Mutating a minibinder against an endolysin

The site on this endolysin posed a problem of mixed chemistry. Acidic and basic side chains lay among small hydrophobic patches and loops with exposed backbone, and an 80-residue helical minibinder had to accommodate them all. The structures and binding outcomes described here were computed, with no affinity measurements behind them.

Target sequence: MQPSRACFDLVAKFEGFRAHAYLCPAGVWTVGYGFTKGVKKGDAITKDQADARLAHELDDFADGVKKLVKVPLKQCQLDAIVSFAFNVGVGALRESTLLKLLNAGNYAGAADQFTRWNKAGGKVLPGLVTRRAAEKEMFLSC

Starting binder sequence: DDDDEDDIFAYSEKHDKKGFKRLFQRQGPKALEPVKGVNKEKFKKLVELYKQVMKAKTPEEFKKVVKEFFSLYVEMEKEQ

The two are predicted to dock like this:
């Protein structure tokens, strides 16, 4: 089982697409869905190329997630967890209370843990609140 | 410290230095764009903090500067 189109659409929505390389204020050239490796001034990426890269990255994250999850997952549950791990990192998932509850068979408890992950640097960010709610809704949608 | 589990940057410190910067590269630019026009002096400071995060050599330094970055970002968001 690999991430579905629903996972892709969710991650793409929150990451955002840029067809032309832009220089972030910190001097890093960025294109596509936040791609920075090898990106230089004047680079461009088509939507199809960016989508292929993101899909490949999501498959890689799914491989990491599947190594950590010891209980059956429905498609929507895998999709939600992959989106979560893409944003917070597979390492954070590994150590999370979310994963502990999930692996104990407590799917409802695991779902509730998504909304806790709404801080960056000690500050609640509205964008993370929105993203976590969408991931929780997806986890529960099937 | 008590809510480190619930902070997207807390676990990056435990696992590797490249991991914490990768996550910040995705979140930092998103924070910069919405507040770009709010206050020139504060925005210059925010960009400087972004660069300091990317140059941080220890988990303690990273955590401190990331906290300063998002504290300033939230302040600027409220001023809009």
């Amino acid at each position: 089982m690999q991430p579905s189109r629903a996972c892709f659409d969710l991650v793409a929505k929150f990451e955002g697409f840029r067809a032309h390389a832009y220089l972030c204020p910190a001097g890093v050239w960025t294109v596509g869905y936040g791609f920075t490796k090898g990106v230089k001034k004047g680079d461009a990426i088509t939507k199809d190329q960016a989508d292929a890269r993101l899909a490949h990255e999501l498959d890689d994250f799914a491989d990491g997630v599947k190594k950590l999850v010891k209980v059956p997952l429905k498609q929507c549950q895998l999709d939600a967890i992959v989106s979560f791990a893409f944003n917070v990192g597979v390492g954070a998932l590994r150590e999370s209370t979310l994963l502990k509850l999930l692996n104990a068979g407590n799917y409802a408890g695991a779902a509730d843990q998504f909304t806790r992950w709404n801080k960056a640097g000690g500050k609640v960010l509205p964008g993370l609140v929105t993203r976590r709610a969408a991931e929780k809704e997806m986890f529960l949608s099937c | 410290d008590d809510d480190d589990e619930d902070d997207i940057f807390a676990y990056s410190e435990k696992h590797d230095k490249k991991g914490f910067k990768r996550l910040f590269q995705r979140q930092g630019p998103k924070a910069l764009e919405p507040v770009k026009g709010v206050n020139k002096e504060k925005f210059k400071k925010l960009v400087e903090l972004y660069k300091q995060v990317m140059k941080a050599k220890t988990p303690e330094e990273f955590k401190k500067v990331v906290k300063e970055f998002f504290s300033l970002y939230v302040e600027m968001e409220k001023e809009q």

Each mutant was made from the best design so far, called the parent sequence, and compared with it.

The first mutant was D6G/P29L. Binder Asp6, in the N-terminal loop, had formed a salt bridge with target Arg116, and Pro29 in helix 2 had rested on target Cys24. With these mutations, the predicted hold on the target tightened, and both were kept. Gly6 made backbone hydrogen bonds with target Asn118 and Lys119, while Leu29 reached target Val28 as well as Cys24. Glycine may have let the loop settle closer and leucine may have buried more hydrophobic surface, but their effects were not separated.

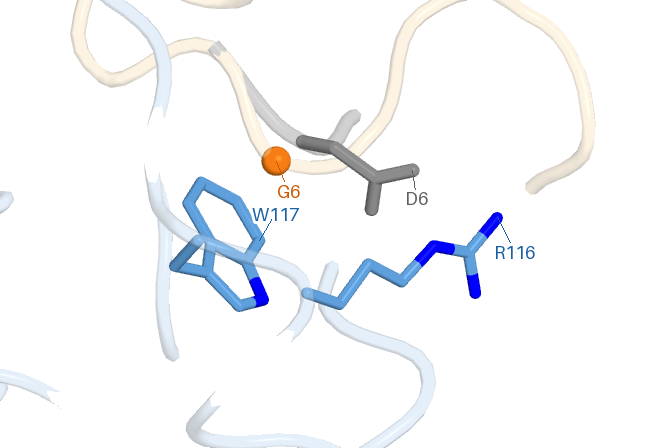
D6G is shown near target Arg116 and Trp117, with the old side chain in gray, the new residue in orange and the target in blue. Only one of the repeated predictions is pictured each time, with dashes for its possible hydrogen bonds; the text counts only contacts that most of the models share.

In D1N/D7H/R26M, binder Asp1 had lacked a steady contact, Asp7 had hydrogen-bonded to the backbone of target Gly121 and Gly122, and Arg26 in helix 2 had paired with target Glu57 and lain against Phe86. This variant lost much of its predicted affinity and was dropped. It had no reliable bound structure, plausibly because histidine and methionine could not reproduce those polar bonds.

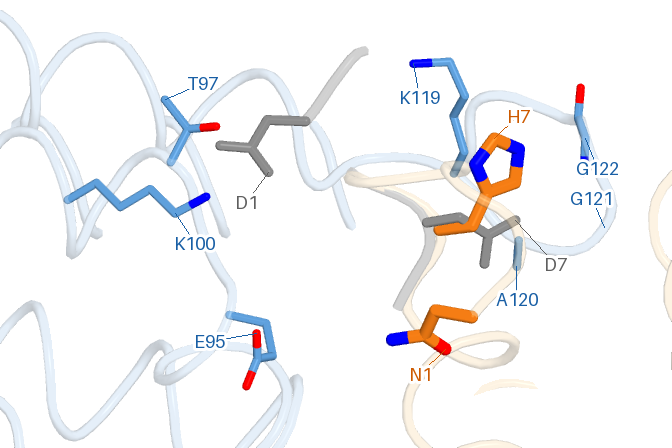
D7H and D1N are shown with target Glu95, Thr97, Lys100 and Lys119 to Gly122.

Next came E5A/S12H/K64R/V66T. Glu5 in the binder's loop had bonded to target Thr97 and Arg116 and leaned on Ser96 and Trp117. Binder Ser12 and Lys64 had no steady partners, and Val66 only grazed target Gly121. The binder bearing these mutations outperformed the parent sequence in the predictions and replaced it. His12 in helix 1 hydrogen-bonded to the backbone of target Val88, and the backbones of binder Ala5 and Asp4 bonded to target Lys119 and Arg116, respectively. These gains may have outweighed the loss of the binder's Glu5 and His15 contacts and of Arg26's salt bridge to target Glu57. Arg64 and Thr66, in helix 4, added no contacts.

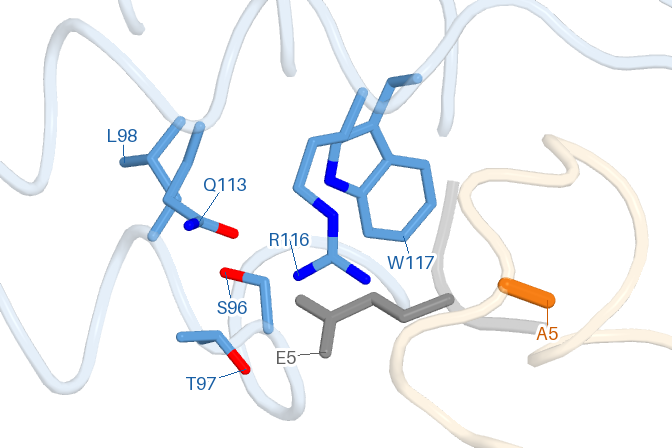
E5A is shown with target Ser96, Thr97, Arg116 and Trp117.

K18A/Y50F changed binder Lys18, which had no steady contact, and Tyr50 in helix 3, which lay against target Ala26. The modelled hold was essentially unchanged, and the parent sequence stayed. Phe50 still met target Ala26, suggesting that the hydroxyl was dispensable. Ala18 found no partner, and the backbone bonds from binder Asp4 and Ala5 disappeared without evident net cost.

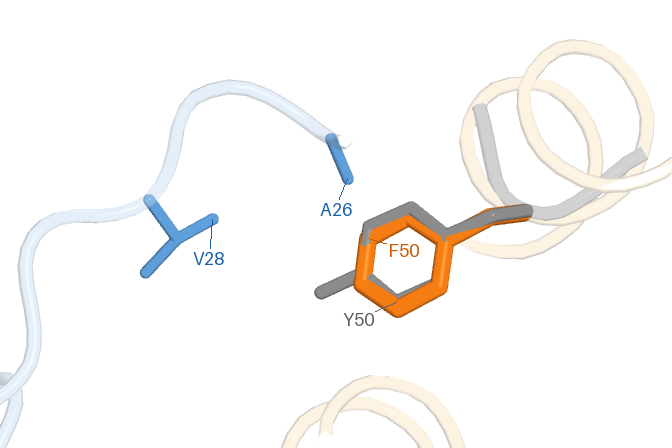
Y50F is shown beside target Ala26 and Val28.

F9L/Q27L/L32V altered packing in helices 1 and 2, where Phe9 had touched target Ala120, Gln27 target Leu125, and Leu32 target Pro25 and Ala26. The mutant suffered a large loss of predicted affinity and was discarded. It could not be placed on the target with confidence, so no contacts showed which mutation was responsible.

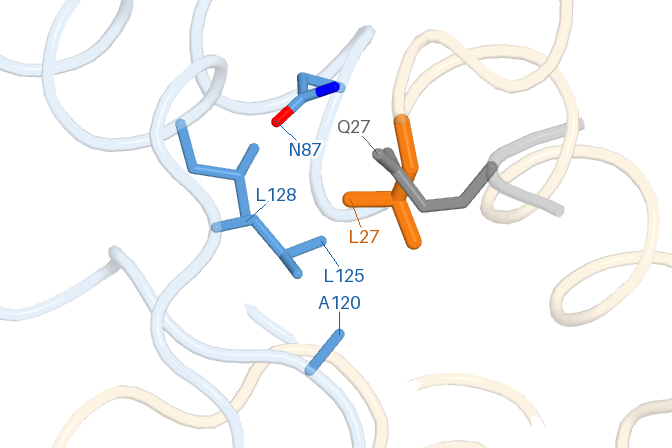
Q27L is shown among target Asn87, Ala120, Leu125 and Leu128.

G6Y/H12S replaced the glycine bonded to target Asn118 and Lys119 and the histidine bonded to target Val88. This binder was predicted to fall far short of the parent sequence and was not kept. No dependable complex emerged. Earlier designs had docked with Ser12, so suspicion fell more on tyrosine, which may have crowded the loop or disfavored its backbone shape.

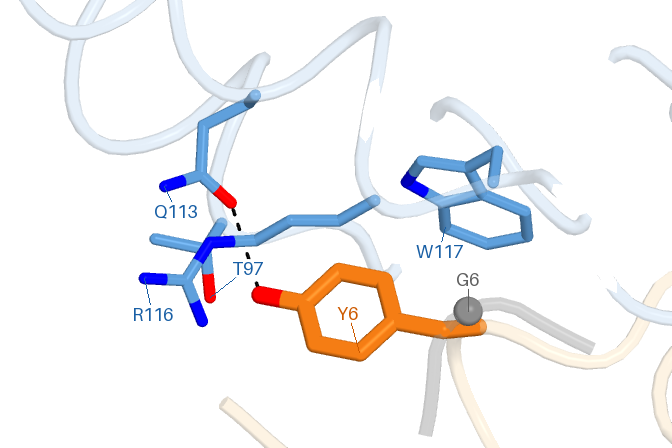
G6Y is shown with target Thr97, Gln113, Arg116 and Trp117.

G6D/Y11I/L29P/E48S restored the starting residues at binder positions 6 and 29, which had engaged target Asn118 and Lys119, and Cys24 and Val28, respectively. Tyr11 in helix 1 had covered target Gly91, Ala92 and Glu95 and bonded to Arg94, while binder Glu48 had no steady contact. The computed hold loosened sharply, and the mutant was set aside. Its placement was uncertain. Undoing an earlier gain while removing an aromatic ring probably weakened several parts of the interface together.

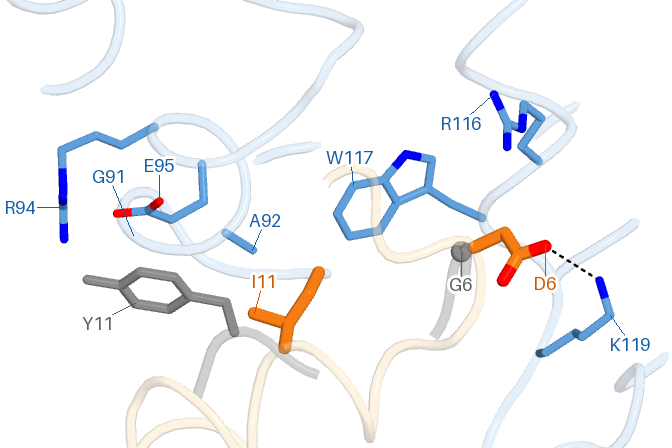
Y11I and G6D are shown with target Gly91, Ala92, Arg94, Glu95, Arg116 and Lys119.

In D3E/R26K/K30R/F70P, binder Asp3 had only brushed target Glu95. Binder Arg26 and Lys30 had formed salt bridges with target Glu15, and Arg26 had also bonded to the backbone of target Tyr33. Phe70 in helix 4 had covered target Ala120, Lys123 and Leu125. The variant's predicted affinity fell steeply, and it was rejected. No trustworthy pose remained. Proline probably disrupted the helix as well as removing the ring, although the charge-preserving mutations could also have contributed.

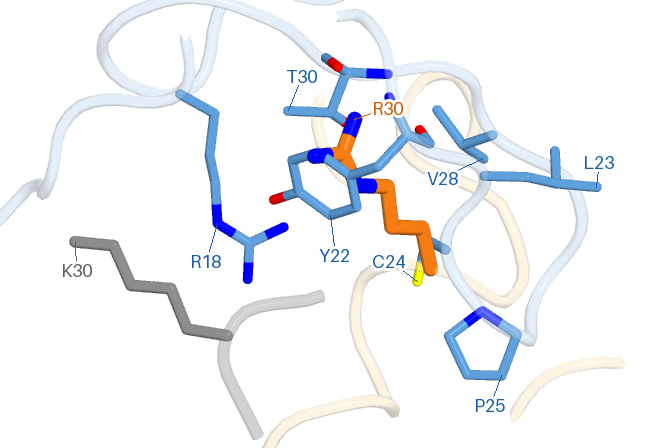
K30R is overlaid on the parent pose near target Arg18, Tyr22, Cys24 and Val28.

L29Y/V47F/V74Y introduced aromatic rings into helices 2, 3 and 4. Leu29 had sat on target Cys24 and Val28, Val47 had skimmed target Pro25 and Ala26, and Val74 had skimmed target Lys123 to Leu125. In the model, this binder greatly underperformed the parent sequence, which was retained. It found no clear position on the target, perhaps because the rings needed more room than these surfaces allowed.

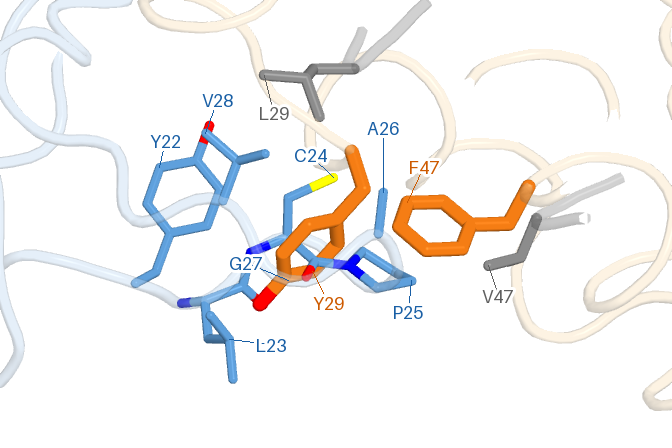
L29Y and V47F are overlaid on the parent pose beside target Tyr22 to Val28.

G19A/K67R changed Gly19 in helix 2, which had no steady contact, and Lys67 in helix 4, which just reached target Gly121. With this pair, the predicted hold tightened greatly, and both mutations were carried forward. Arg67 settled against target Gly121, and binder His12 gained packing with target Gly89 and Gly91. Ala19 made no steady contact but may have stabilized its helix, as alanine often does in place of glycine. The modest contact changes alone did not explain so large a gain.

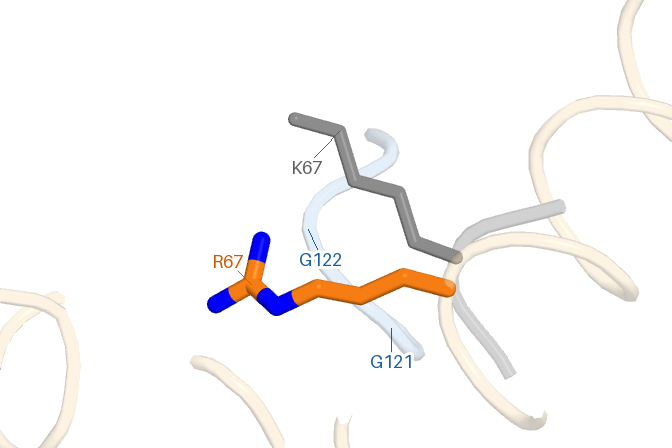
K67R is shown beside target Gly121 and Gly122.

Y11P/Y50F/E79L replaced Tyr11, on the target helix spanning Gly91 to Glu95, Tyr50, on target Ala26, and Glu79, a helix 4 residue with no steady partner. The variant lost a great deal of predicted affinity and was dropped. Its bound structure was unresolved. Proline was the likeliest cause, since it removed the ring and could have distorted helix 1.

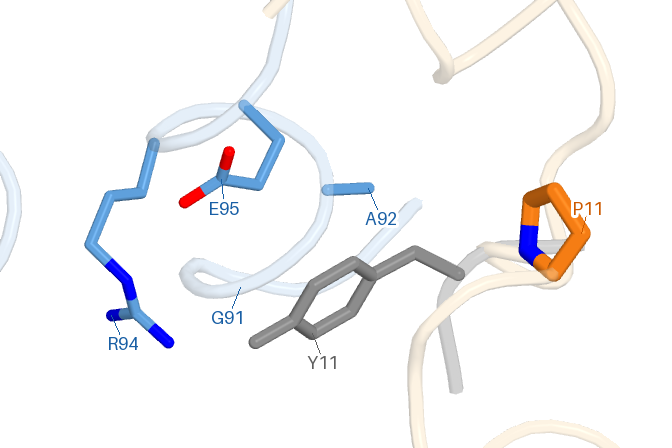
Y11P is overlaid on the parent pose with target Gly91, Ala92, Arg94 and Glu95.

Y11P/Y50F changed the same tyrosines, facing the same target helix and Ala26, but left binder Glu79 alone. This binder also performed far below the parent sequence in the predictions and was not kept. Again there was no convincing complex, so the loss did not require E79L. Because Y50F had been tolerated alongside K18A, the evidence pointed to Y11P.

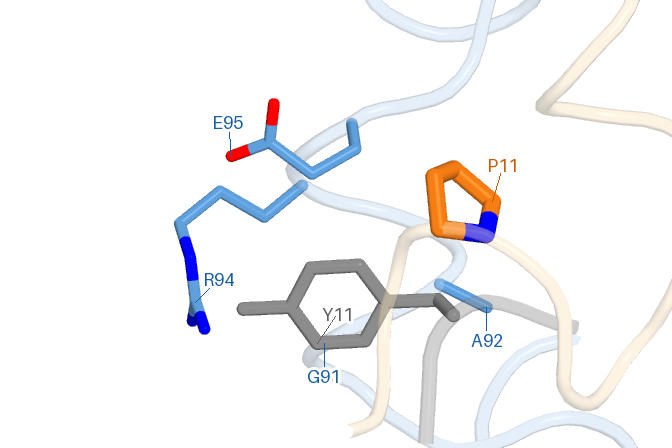
Y11P is shown on the parent pose, facing target Gly91, Ala92, Arg94 and Glu95.

In A5E/H12Q/L29P/E77L, binder Ala5 had bonded through its backbone to target Lys119, and His12 had engaged target Val88, Gly89 and Gly91. Leu29 had covered target Cys24 and Val28, and Glu77 had grazed target Pro126. The predicted hold loosened greatly, and the parent sequence stood. Glu5 regained its bonds to target Thr97 and Arg116, and Leu77 rested on target Pro126. Gln12 kept the hydrogen bond but lost histidine's packing, and Pro29 no longer reached target Val28. Binder Leu23 and Gln25 also parted from target Val88 and Thr36, respectively. The added contacts apparently could not compensate for those lost along helices 1 and 2.

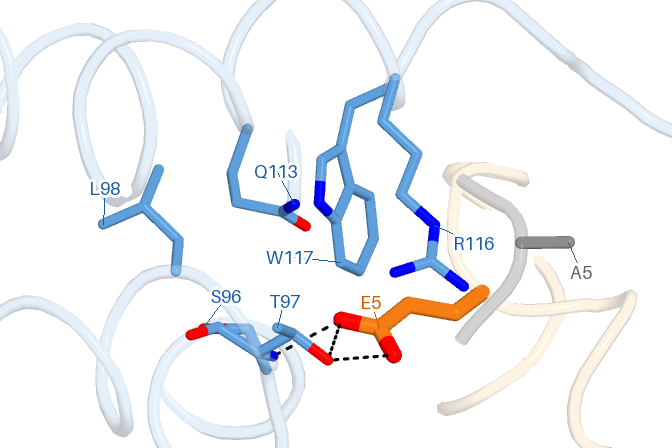
A5E is shown with target Ser96, Thr97, Arg116 and Trp117.

D7Q/F9W/L32Y enlarged Asp7, bonded to target Gly121 and Gly122, Phe9, resting on target Ala120, and Leu32, resting on target Pro25. Computed affinity dropped sharply, and the mutant was discarded. It had no well-defined pose. Glutamine may have suited the glycine backbone less well than the short, charged aspartate, and the larger rings may have caused crowding.

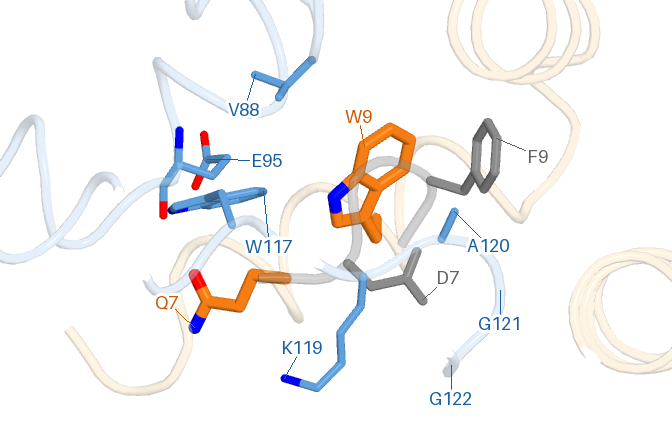
D7Q and F9W are overlaid on the parent pose with target Val88, Trp117 and Lys119 to Gly122.

F9L/L23I/Y50F changed Phe9 against target Ala120, Leu23 in helix 2 against target Val88, and Tyr50 against target Ala26. The binder bearing these mutations was predicted to outperform the parent sequence and took its place. Each new residue kept its partner. Binder His12, Gln27 and Lys51 gained contact with target Ala92, Leu128 and Ala26, respectively, while Leu32 left target Pro25. Subtle reshaping may have seated the helices better, though no single mutation could be credited. The result also suggested that F9L alone had not caused the loss in F9L/Q27L/L32V.

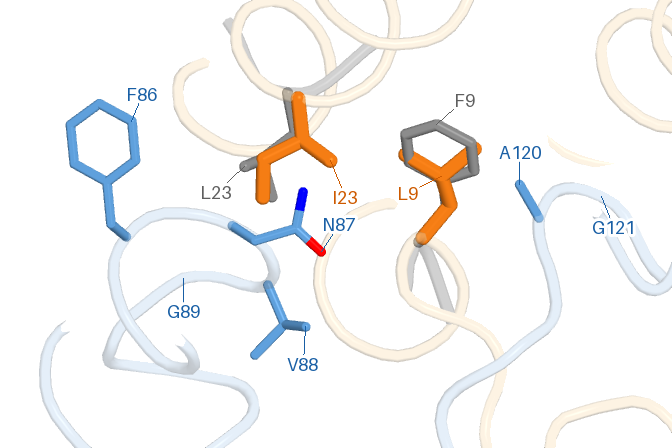
L23I and F9L are shown with target Phe86 to Gly89, Ala120 and Gly121.

In D7L/Y11F/R26K, binder Asp7 had bonded to target Gly121 and Gly122, Tyr11 had lain on target Gly91, Ala92 and Glu95, and Arg26 had engaged target Glu15, Tyr33 and Phe86. With these mutations, the modelled hold loosened severely, and none was kept. The complex could not be predicted reliably. Leucine's inability to form aspartate's hydrogen bonds was a plausible cause, and lysine may have failed to bridge arginine's partners.

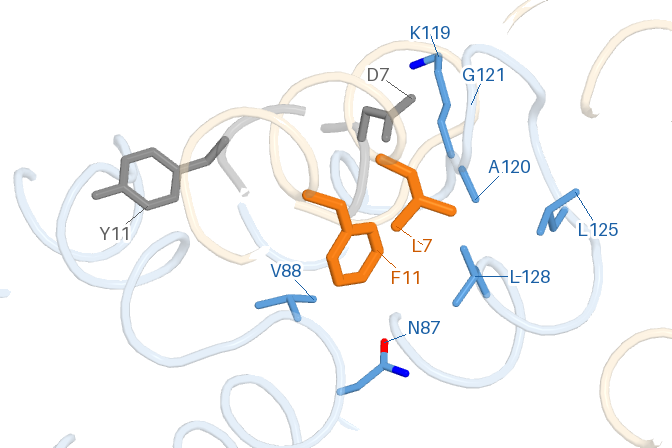
D7L and Y11F are overlaid on the parent pose with target Val88, Lys119 to Gly121 and Leu128.

The best design overall was the F9L/L23I/Y50F mutant, which carried E5A/D6G/F9L/S12H/G19A/L23I/P29L/Y50F/K64R/V66T/K67R relative to the start. It was predicted to bind far better than the starting binder, through a confidently modelled interface.

Final binder sequence: DDDDAGDILAYHEKHDKKAFKRIFQRQGLKALEPVKGVNKEKFKKLVELFKQVMKAKTPEEFKRVTREFFSLYVEMEKEQ

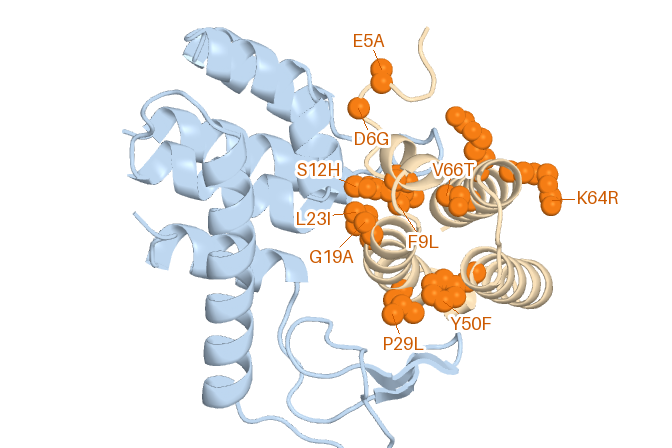
The final complex is shown with the target in pale blue, the binder in pale orange and the side chains that differ from the start as orange spheres.

The predictions favored a binder loop that followed the target backbone from Asn118 to Gly122, with small residues at binder positions 5 and 6, aspartate at 7 for hydrogen bonding, and hydrophobic Ile8 and Leu9. In helix 1, the rings of Tyr11 and His12 covered the target surface around Gly91. In helix 2, Arg26 and Lys30 supplied positive charge to target Glu15, Gln27 lay against target Leu125 and Leu128, and aliphatic residues at 23 and 29 met target Val88 and Val28. Binder Phe50 covered target Ala26, and Phe70 covered target Ala120, Lys123 and Leu125. Alanine at binder position 19 and arginine at 67 were strongly favored as a pair.

The predictions disfavored mutants that put proline at binder positions 11, 29 or 70, introduced larger aromatic residues at 6, 9, 29, 32, 47 or 74, or replaced Asp7 or Arg26. Those mutations always came with others, so the cautions remained inferences, best supported for proline at position 11.